Antibody Fv design against the antirestriction protein ArdR

Target, bacterial ArdR (possibly one domain of it): MDKIIKLNKLIKIAERWRKVNKEYEAGVVLIWGSKAYGWKDQLRDPHQERPGAIAVDAAGQVFEAQGGDDYNGAKCWIRMKDSGVVN

Starting Fv: VH: QVQLVQSGAEVKKPGASVKVSCKASGYTFTKYDMHWVRQAPGQRLEWMGDINPKKGYTGYNQKFKGRVTITRDTSASTAYMELSSLRSEDTAVYYCARDFYGVGGSWGQGTLVTVSS VL: DIVMTQSPLSLPVTPGEPASISCRSRQSLVLFGGVNYLAWYLQKPGQSPQLLIYKGTERFSGVPDRFSGSGSGTDFTLKISRVEAEDVGVYYCFQLAEEPDTFGGGTKLEIK

A model of the two together, with the target as the first chain:
């Protein structure tokens, strides 16, 4: 499925960043346009990110910033499931 | 200490498949990604893909267009690379390499795969 | 794919003299965190590749300090301050900034 393939790619982008930057053991890697652009110590403050931004935690859980707009930032973080079909 | 021991050389005909094994020892197998790299005679090294052995996530060089499948058996501390629909240009030495900061740090001895009619 | 270009292709060196190998990428190899996603390998005749430098400048464990990496972004250099006979082989640069990972074409170092 396209969503499952997308999730695996996002997890891999974050894992590749973490493999190079091992001092960042926790928190979330922030991804936009298939590139890691930031890191936060925990999943928080969706309004600081654009709607559509991705966060990947150390356990490989993937979240998407949703709601809001580019000017005001996103409203929330929504967890993306391994099986995108079920959601 | 870290050892990667690969399966022996193989001779295959065009159209066949080959599966190369890489048995790891001296470290916790599931803690480090495994890379697969090949080298045709007189050519540069070529990255084929990798696997996260704990979760099974893989990445592939799209040059191979689904002909390569990377797997592992965590109970045997062994990674596998299978290349299907073999062509003469797939004649190469195939290496496994354990990840170190995103690159191959410790390498297997190599497995020569010869594809000839 | 990110194309990696090495120069020179062949590098004959007198023992004890320095050597310098260039690697250029078509795209920047710096990602978030300021780290260069570039490594250098040596493949001695008949052997598996061995890691020399990672993150552009960091020596791998057991690599002599006569090897050094420098550069950033798109231009990288591997230097050997005093070439020894055991340094003979083919040197490859390698990028992991963008999948698929890619190697340079190689530089063959020879003793003359």
């Amino acid at each position: 499925m396209d969503k499952i393939i997308k999730l695996n790619k996002l997890i891999k982008i974050a894992e590749r960043w973490r493999k190079v930057n091992k001092e960042y053991e926790a928190g979330v890697v922030l991804i936009w346009g298939s590139k890691a652009y930031g890191w936060k110590d925990q999943l928080r403050d969706p309004h600081q990110e654009r709607p559509g931004a991705i966060a990947v935690d150390a356990a490989g859980q993937v979240f998407e910033a949703q709601g809001g707009d580019d000017y005001n930032g996103a409203k929330c973080w929504i967890r993306m499931k391994d099986s995108g079909v079920v959601n | 200490q870290v050892q990667l021991v690969q399966s022996g050389a193989e001779v295959k005909k065009p159209g066949a498949s080959v599966k190369v094994s890489c048995k790891a020892s001296g470290y916790t197998f599931t803690k480090y990604d495994m890379h697969w790299v090949r080298q045709a005679p007189g050519q540069r090294l070529e990255w084929m893909g990798d696997i996260n052995p704990k979760k099974g996530y893989t990445g592939y060089n799209q040059k191979f267009k689904g002909r390569v499948t990377i797997t592992r058996d965590t109970s045997a501390s062994t990674a596998y690379m299978e290349l299907s629909s073999l062509r003469s240009e797939d004649t190469a030495v195939y290496y496994c390499a354990r990840d170190f900061y995103g690159v191959g740090g410790s390498w297997g001895q190599g497995t020569l795969v010869t594809v000839s009619s | 794919d990110i194309v990696m270009t090495q120069s020179p292709l062949s590098l004959p060196v007198t023992p004890g003299e320095p050597a310098s190998i260039s690697c250029r990428s078509r795209q920047s190899l710096v990602l978030f965190g300021g780290v260069n996603y570039l490594a250098w390998y040596l493949q001695k005749p008949g052997q598996s590749p061995q890691l020399l430098i990672y993150k552009g400048t960091e020596r791998f464990s057991g690599v002599p300090d006569r090897f050094s990496g420098s550069g950033s972004g798109t231009d990288f250099t591997l230097k050997i301050s005093r070439v020894e006979a055991e340094d003979v082989g083919v040197y490859y640069c390698f990028q992991l900034a963008e999948e698929p990972d890619t190697f340079g074409g190689g530089t063959k170092l020879e003793i003359k």

The site combined a helical stretch of ArdR, from I11 to V20, with the following loop and a strand from K35 to W39. HC and LC mark the binder's heavy and light chains, numbered sequentially rather than by an antibody scheme. All structures and binding effects described here were computed, not measured.

In the starting model, HC D33 and HC D99 formed salt bridges with target K19, HC D50 with target K12, and LC D101 with target R16. HC Y101, LC Y37 and LC K55 gathered around target V20, while LC F32 lay against target W17 and the strand.

Trial 1 made the replacement LC A97Y, which was computed to be favorable. The alanine, in CDR-L3, had made no lasting contact, whereas the tyrosine reached target K35. LC F32 also gained a contact with target A36. An aromatic ring can lie along the hydrocarbon part of a lysine, and this added packing probably explained the gain. The replacement was carried forward.

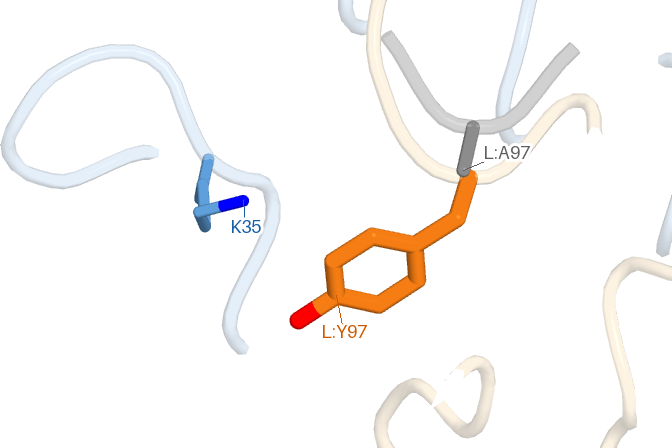
LC A97Y beside target K35, with the old side chain in gray, the new one in orange and the target residue in blue. In every panel, a dashed line is a polar contact in that particular model; the discussion ignores those that don't recur across predictions.

Trial 2 combined HC K55Y with LC L96V and came out behind in the prediction. The CDR-H2 tyrosine, like the lysine before it, only grazed the target around A59. In CDR-L3, the valine made a backbone hydrogen bond to target R16, which the leucine had merely brushed, and LC Y97 gained a hydrogen bond to target K35. However, salt bridges were lost from HC D50, HC D99 and LC E98 to target R16, K19 and K35, respectively. Those losses may have outweighed the gains, though neither replacement could be blamed alone.

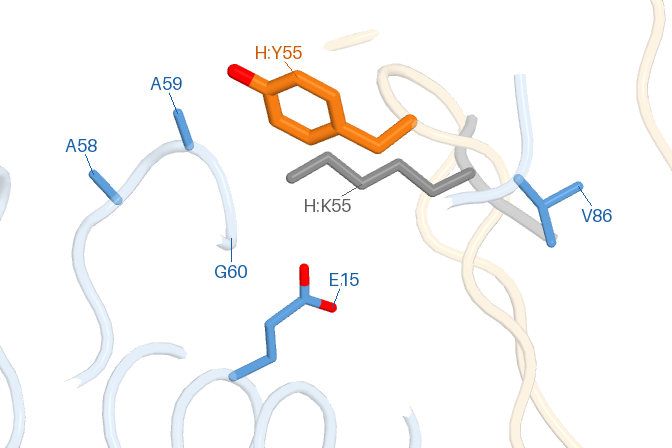
HC K55Y with target E15, A58, A59, G60 and V86.

In trial 3, LC Y37L was computed to be unfavorable. This CDR-L1 tyrosine had rested on target V20 and hydrogen-bonded to target N21. Leucine kept the V20 contact but had no polar group to offer N21, a likely part of the cost. Nearby, LC L31 gained contact with target W17, and LC F32 lost target A36.

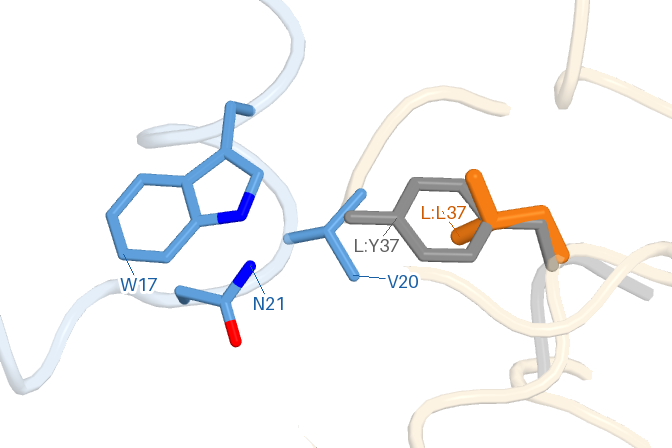
LC Y37L with target W17, V20 and N21.

Trial 4 paired HC D50I with HC D99K and came out far behind in the prediction. HC D50, in CDR-H2, had formed salt bridges with target K12 and R16, and HC D99, in CDR-H3, with target K19. The variant could not be placed reliably on the target, so its contacts were unknown. Removing both acids and adding a positive charge opposite a basic helix was a plausible cause, but the replacements were not tested separately.

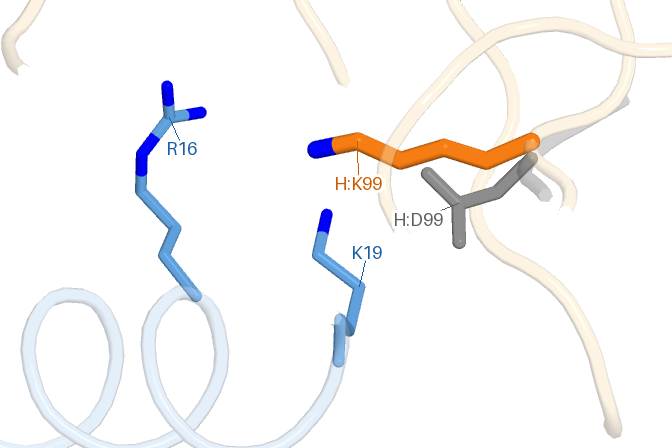
HC D99K with target R16 and K19, the variant laid onto the earlier design's pose.

HC D33F, in trial 5, was computed to be unfavorable. The CDR-H1 aspartate had paired with target K19 while sitting close to the like charge of target E15. Phenylalanine removed that repulsion and lay against target K12, E15 and K19, but gave up the salt bridge. The charge pair appeared to be worth more than nonpolar contact with this highly charged surface.

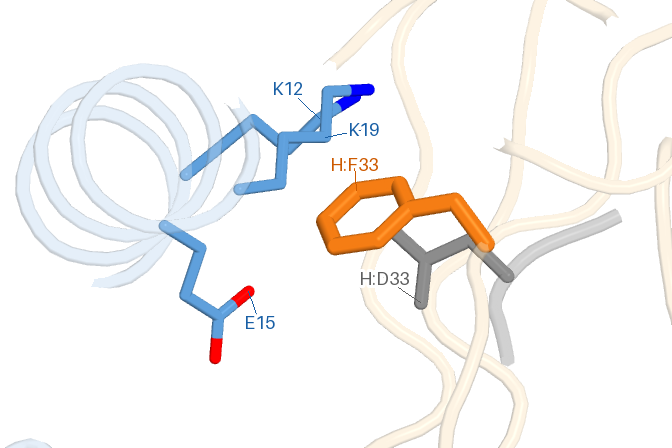
HC D33F with target K12, E15 and K19.

Trial 6, HC N52H, came out about level with the best design so far and was not kept. The CDR-H2 asparagine had hydrogen-bonded to target E15, which the histidine only skimmed. This suggested that the hydrogen bond contributed little.

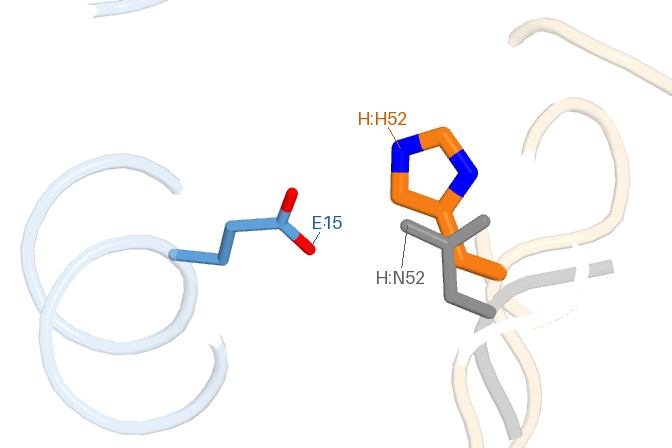
HC N52H with target E15.

Trial 7 made LC F32I and LC Y37D together, and the pair was computed to be strongly unfavorable. LC F32 had covered target W17 and the strand from A36 to W39, while LC Y37 had engaged target V20 and N21. No dependable arrangement of the complex emerged afterward. Losing both CDR-L1 rings probably removed much of the loop's packing, although this trial could not apportion the effect.

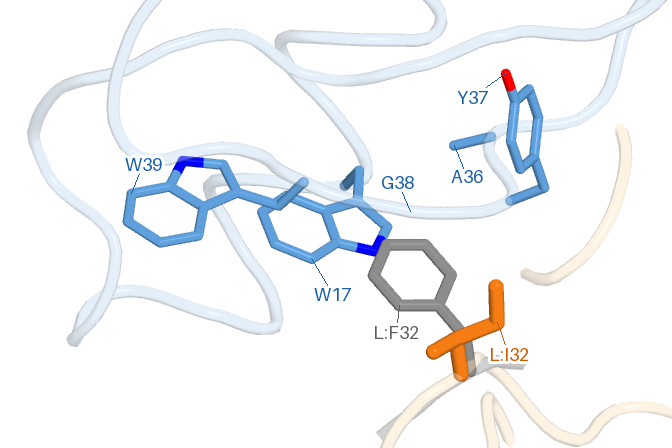
LC F32I with target W17 and strand residues A36 to W39.

In trial 8, HC G59T came out behind in the prediction. Glycine and threonine alike made only marginal contact with target K12 from this CDR-H2 position. The HC T58 backbone gained a hydrogen bond to that lysine, but HC D50 lost its salt bridges to target K12 and R16, and HC N52 lost its bond to target E15. The branched side chain may have disturbed its polar neighbors.

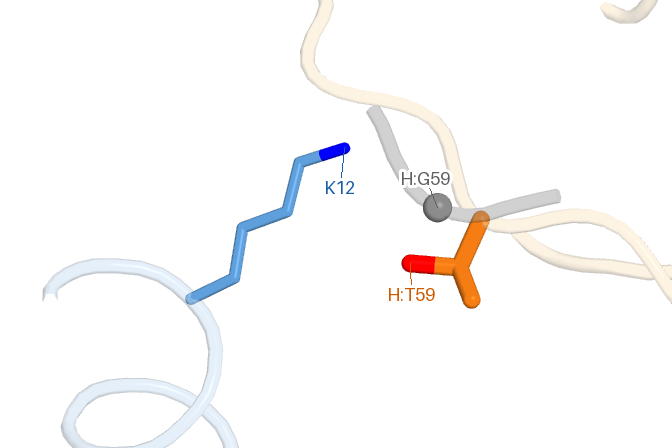
HC G59T with target K12.

Trial 9 introduced LC G33P, which came out far ahead in the prediction. The CDR-L1 glycine had no persistent contact, whereas the proline rested against target Y24. LC F32 lost target A36 but gained a backbone hydrogen bond to target W17. LC L31 also settled against target K35, and HC Y57 against target E15. Proline packs well on aromatic rings and restricts the backbone, so it may have both added contact and steadied the loop. It joined LC A97Y in the best design so far.

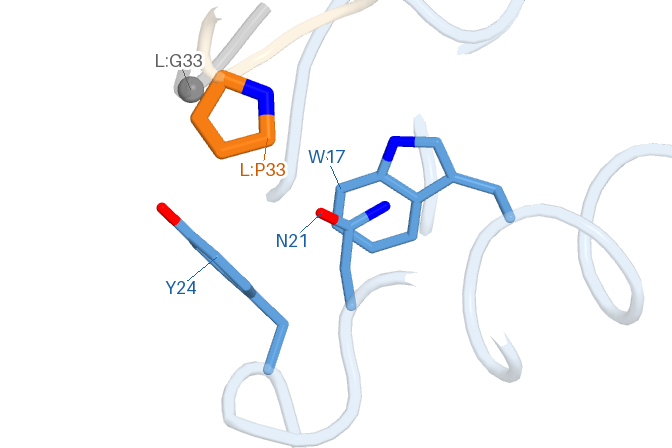
LC G33P with target W17, N21 and Y24.

LC F32Y, in trial 10, was computed to be roughly neutral and was not kept. Tyrosine preserved the backbone hydrogen bond to target W17 and the packing against target W17, Y37 and G38, while exchanging target Y24 for W39. This patch seemed to accept either ring.

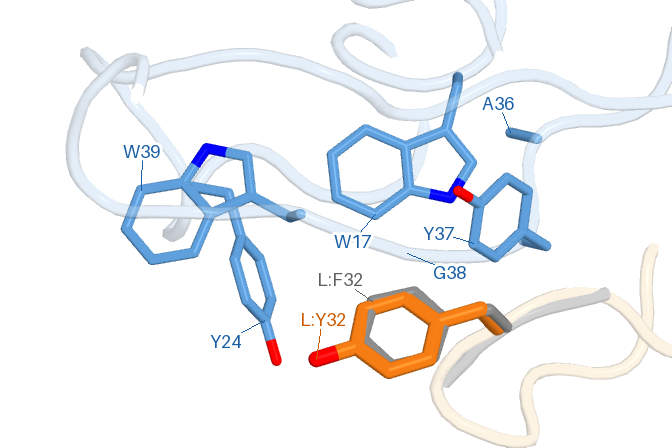
LC F32Y with target W17, Y24 and A36 to W39.

Trial 11 tested LC Y37F, which was computed to be strongly unfavorable. The tyrosine's contacts with target V20 and N21 gave way to a complex too uncertain to interpret. Phenylalanine lacks only the hydroxyl, so this result, like that for leucine, pointed to the hydrogen bond with target N21. The contacts did not explain why phenylalanine cost more than leucine had in an earlier design.

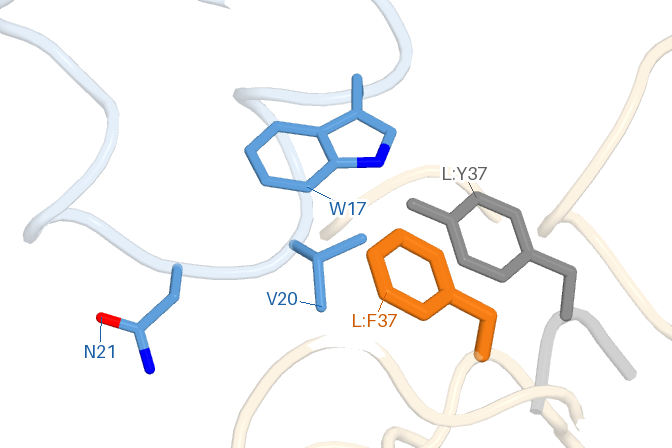
LC Y37F with target W17, V20 and N21.

In trial 12, HC Y57T left the prediction essentially unchanged, and the tyrosine stayed. Its ring, in CDR-H2, had lain against target I11 and E15, whereas threonine hydrogen-bonded to E15. The polar contact may have offset the lost packing.

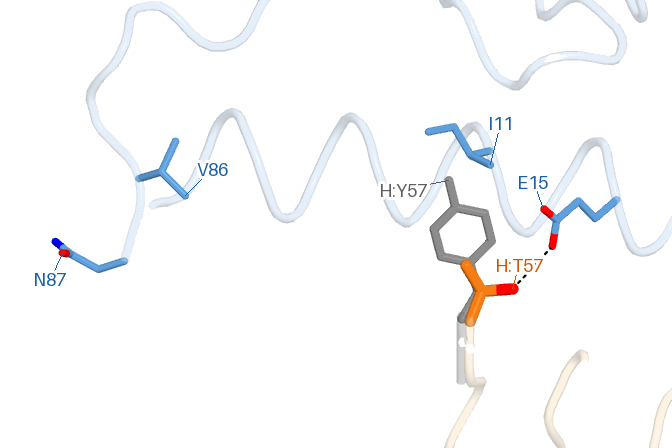
HC Y57T with target I11, E15, V86 and N87.

Trial 13, HC N52Y, came out behind in the prediction. The hydrogen bond to target E15 disappeared, and the tyrosine found no stable contact in its place. Since histidine had lost the same bond without penalty, the greater bulk of tyrosine was the likelier problem.

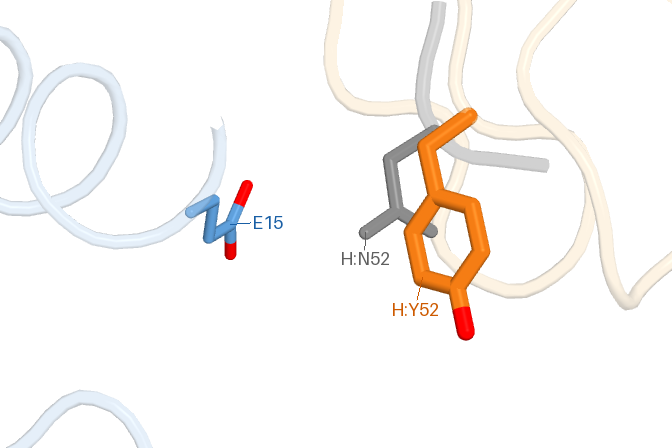
HC N52Y with target E15.

With LC F32M, trial 14 came out far behind in the prediction. The phenylalanine had sat among target W17, Y24, Y37 and G38, and the methionine variant could not be positioned with confidence. Given that tyrosine had been tolerated, the patch appeared to need a flat aromatic ring rather than simply a hydrophobic side chain.

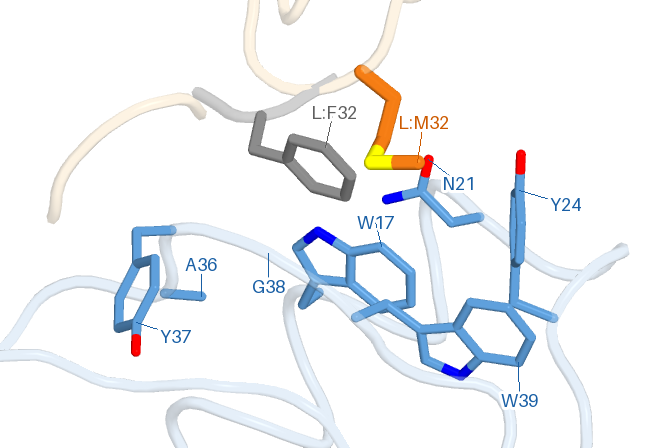
LC F32M with target W17, N21, Y24 and A36 to W39.

Trial 15 combined HC F100Y with LC L31I and was computed to be favorable. HC position 100, in CDR-H3, made no lasting target contact with either ring. In CDR-L1, the leucine had leaned on target K35, whereas the isoleucine met target A36, and LC F32 lost its contact with target Y24. These small shifts did not clearly explain the gain, and neither replacement could be credited alone. Both were kept.

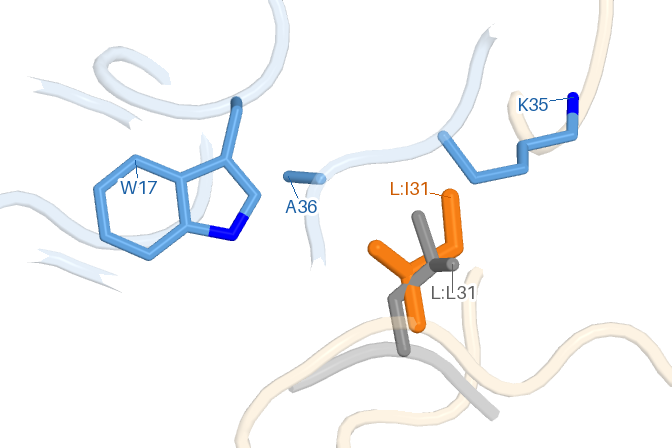
LC L31I with target W17, K35 and A36.

The best design overall carried LC L31I, LC G33P, LC A97Y and HC F100Y. It came out far ahead of the start in the prediction, with a confidently modelled interface.

Final Fv: VH: QVQLVQSGAEVKKPGASVKVSCKASGYTFTKYDMHWVRQAPGQRLEWMGDINPKKGYTGYNQKFKGRVTITRDTSASTAYMELSSLRSEDTAVYYCARDYYGVGGSWGQGTLVTVSS VL: DIVMTQSPLSLPVTPGEPASISCRSRQSLVIFPGVNYLAWYLQKPGQSPQLLIYKGTERFSGVPDRFSGSGSGTDFTLKISRVEAEDVGVYYCFQLYEEPDTFGGGTKLEIK

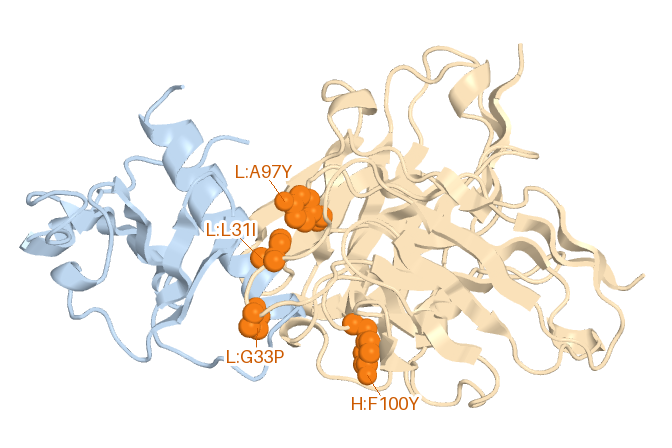
The final complex, with the target in pale blue, the binder in pale orange and the side chains that differ from the start as orange spheres.

Against ArdR, the predictions favored a closely fitted CDR-L1. That meant phenylalanine or tyrosine at LC 32 against target W17 and the strand, proline at LC 33 against target Y24, and tyrosine at LC 37 to cover target V20 and hydrogen-bond to target N21. They also favored tyrosine over alanine at LC 97, alongside target K35.

The target's basic residues were best met by acids. In the final model, HC D33 paired with target K19, LC E98 with target K35, and LC E99 and LC D101 with target R16, while HC D99 lay against target K19. There was some latitude in CDR-H2, where HC 52 accepted histidine and HC 57 threonine. The predictions argued against losing the ring at LC 32 or the hydroxyl at LC 37, placing tyrosine at HC 52 or threonine at HC 59, and exchanging the helix-facing HC aspartates for hydrophobic or positive side chains.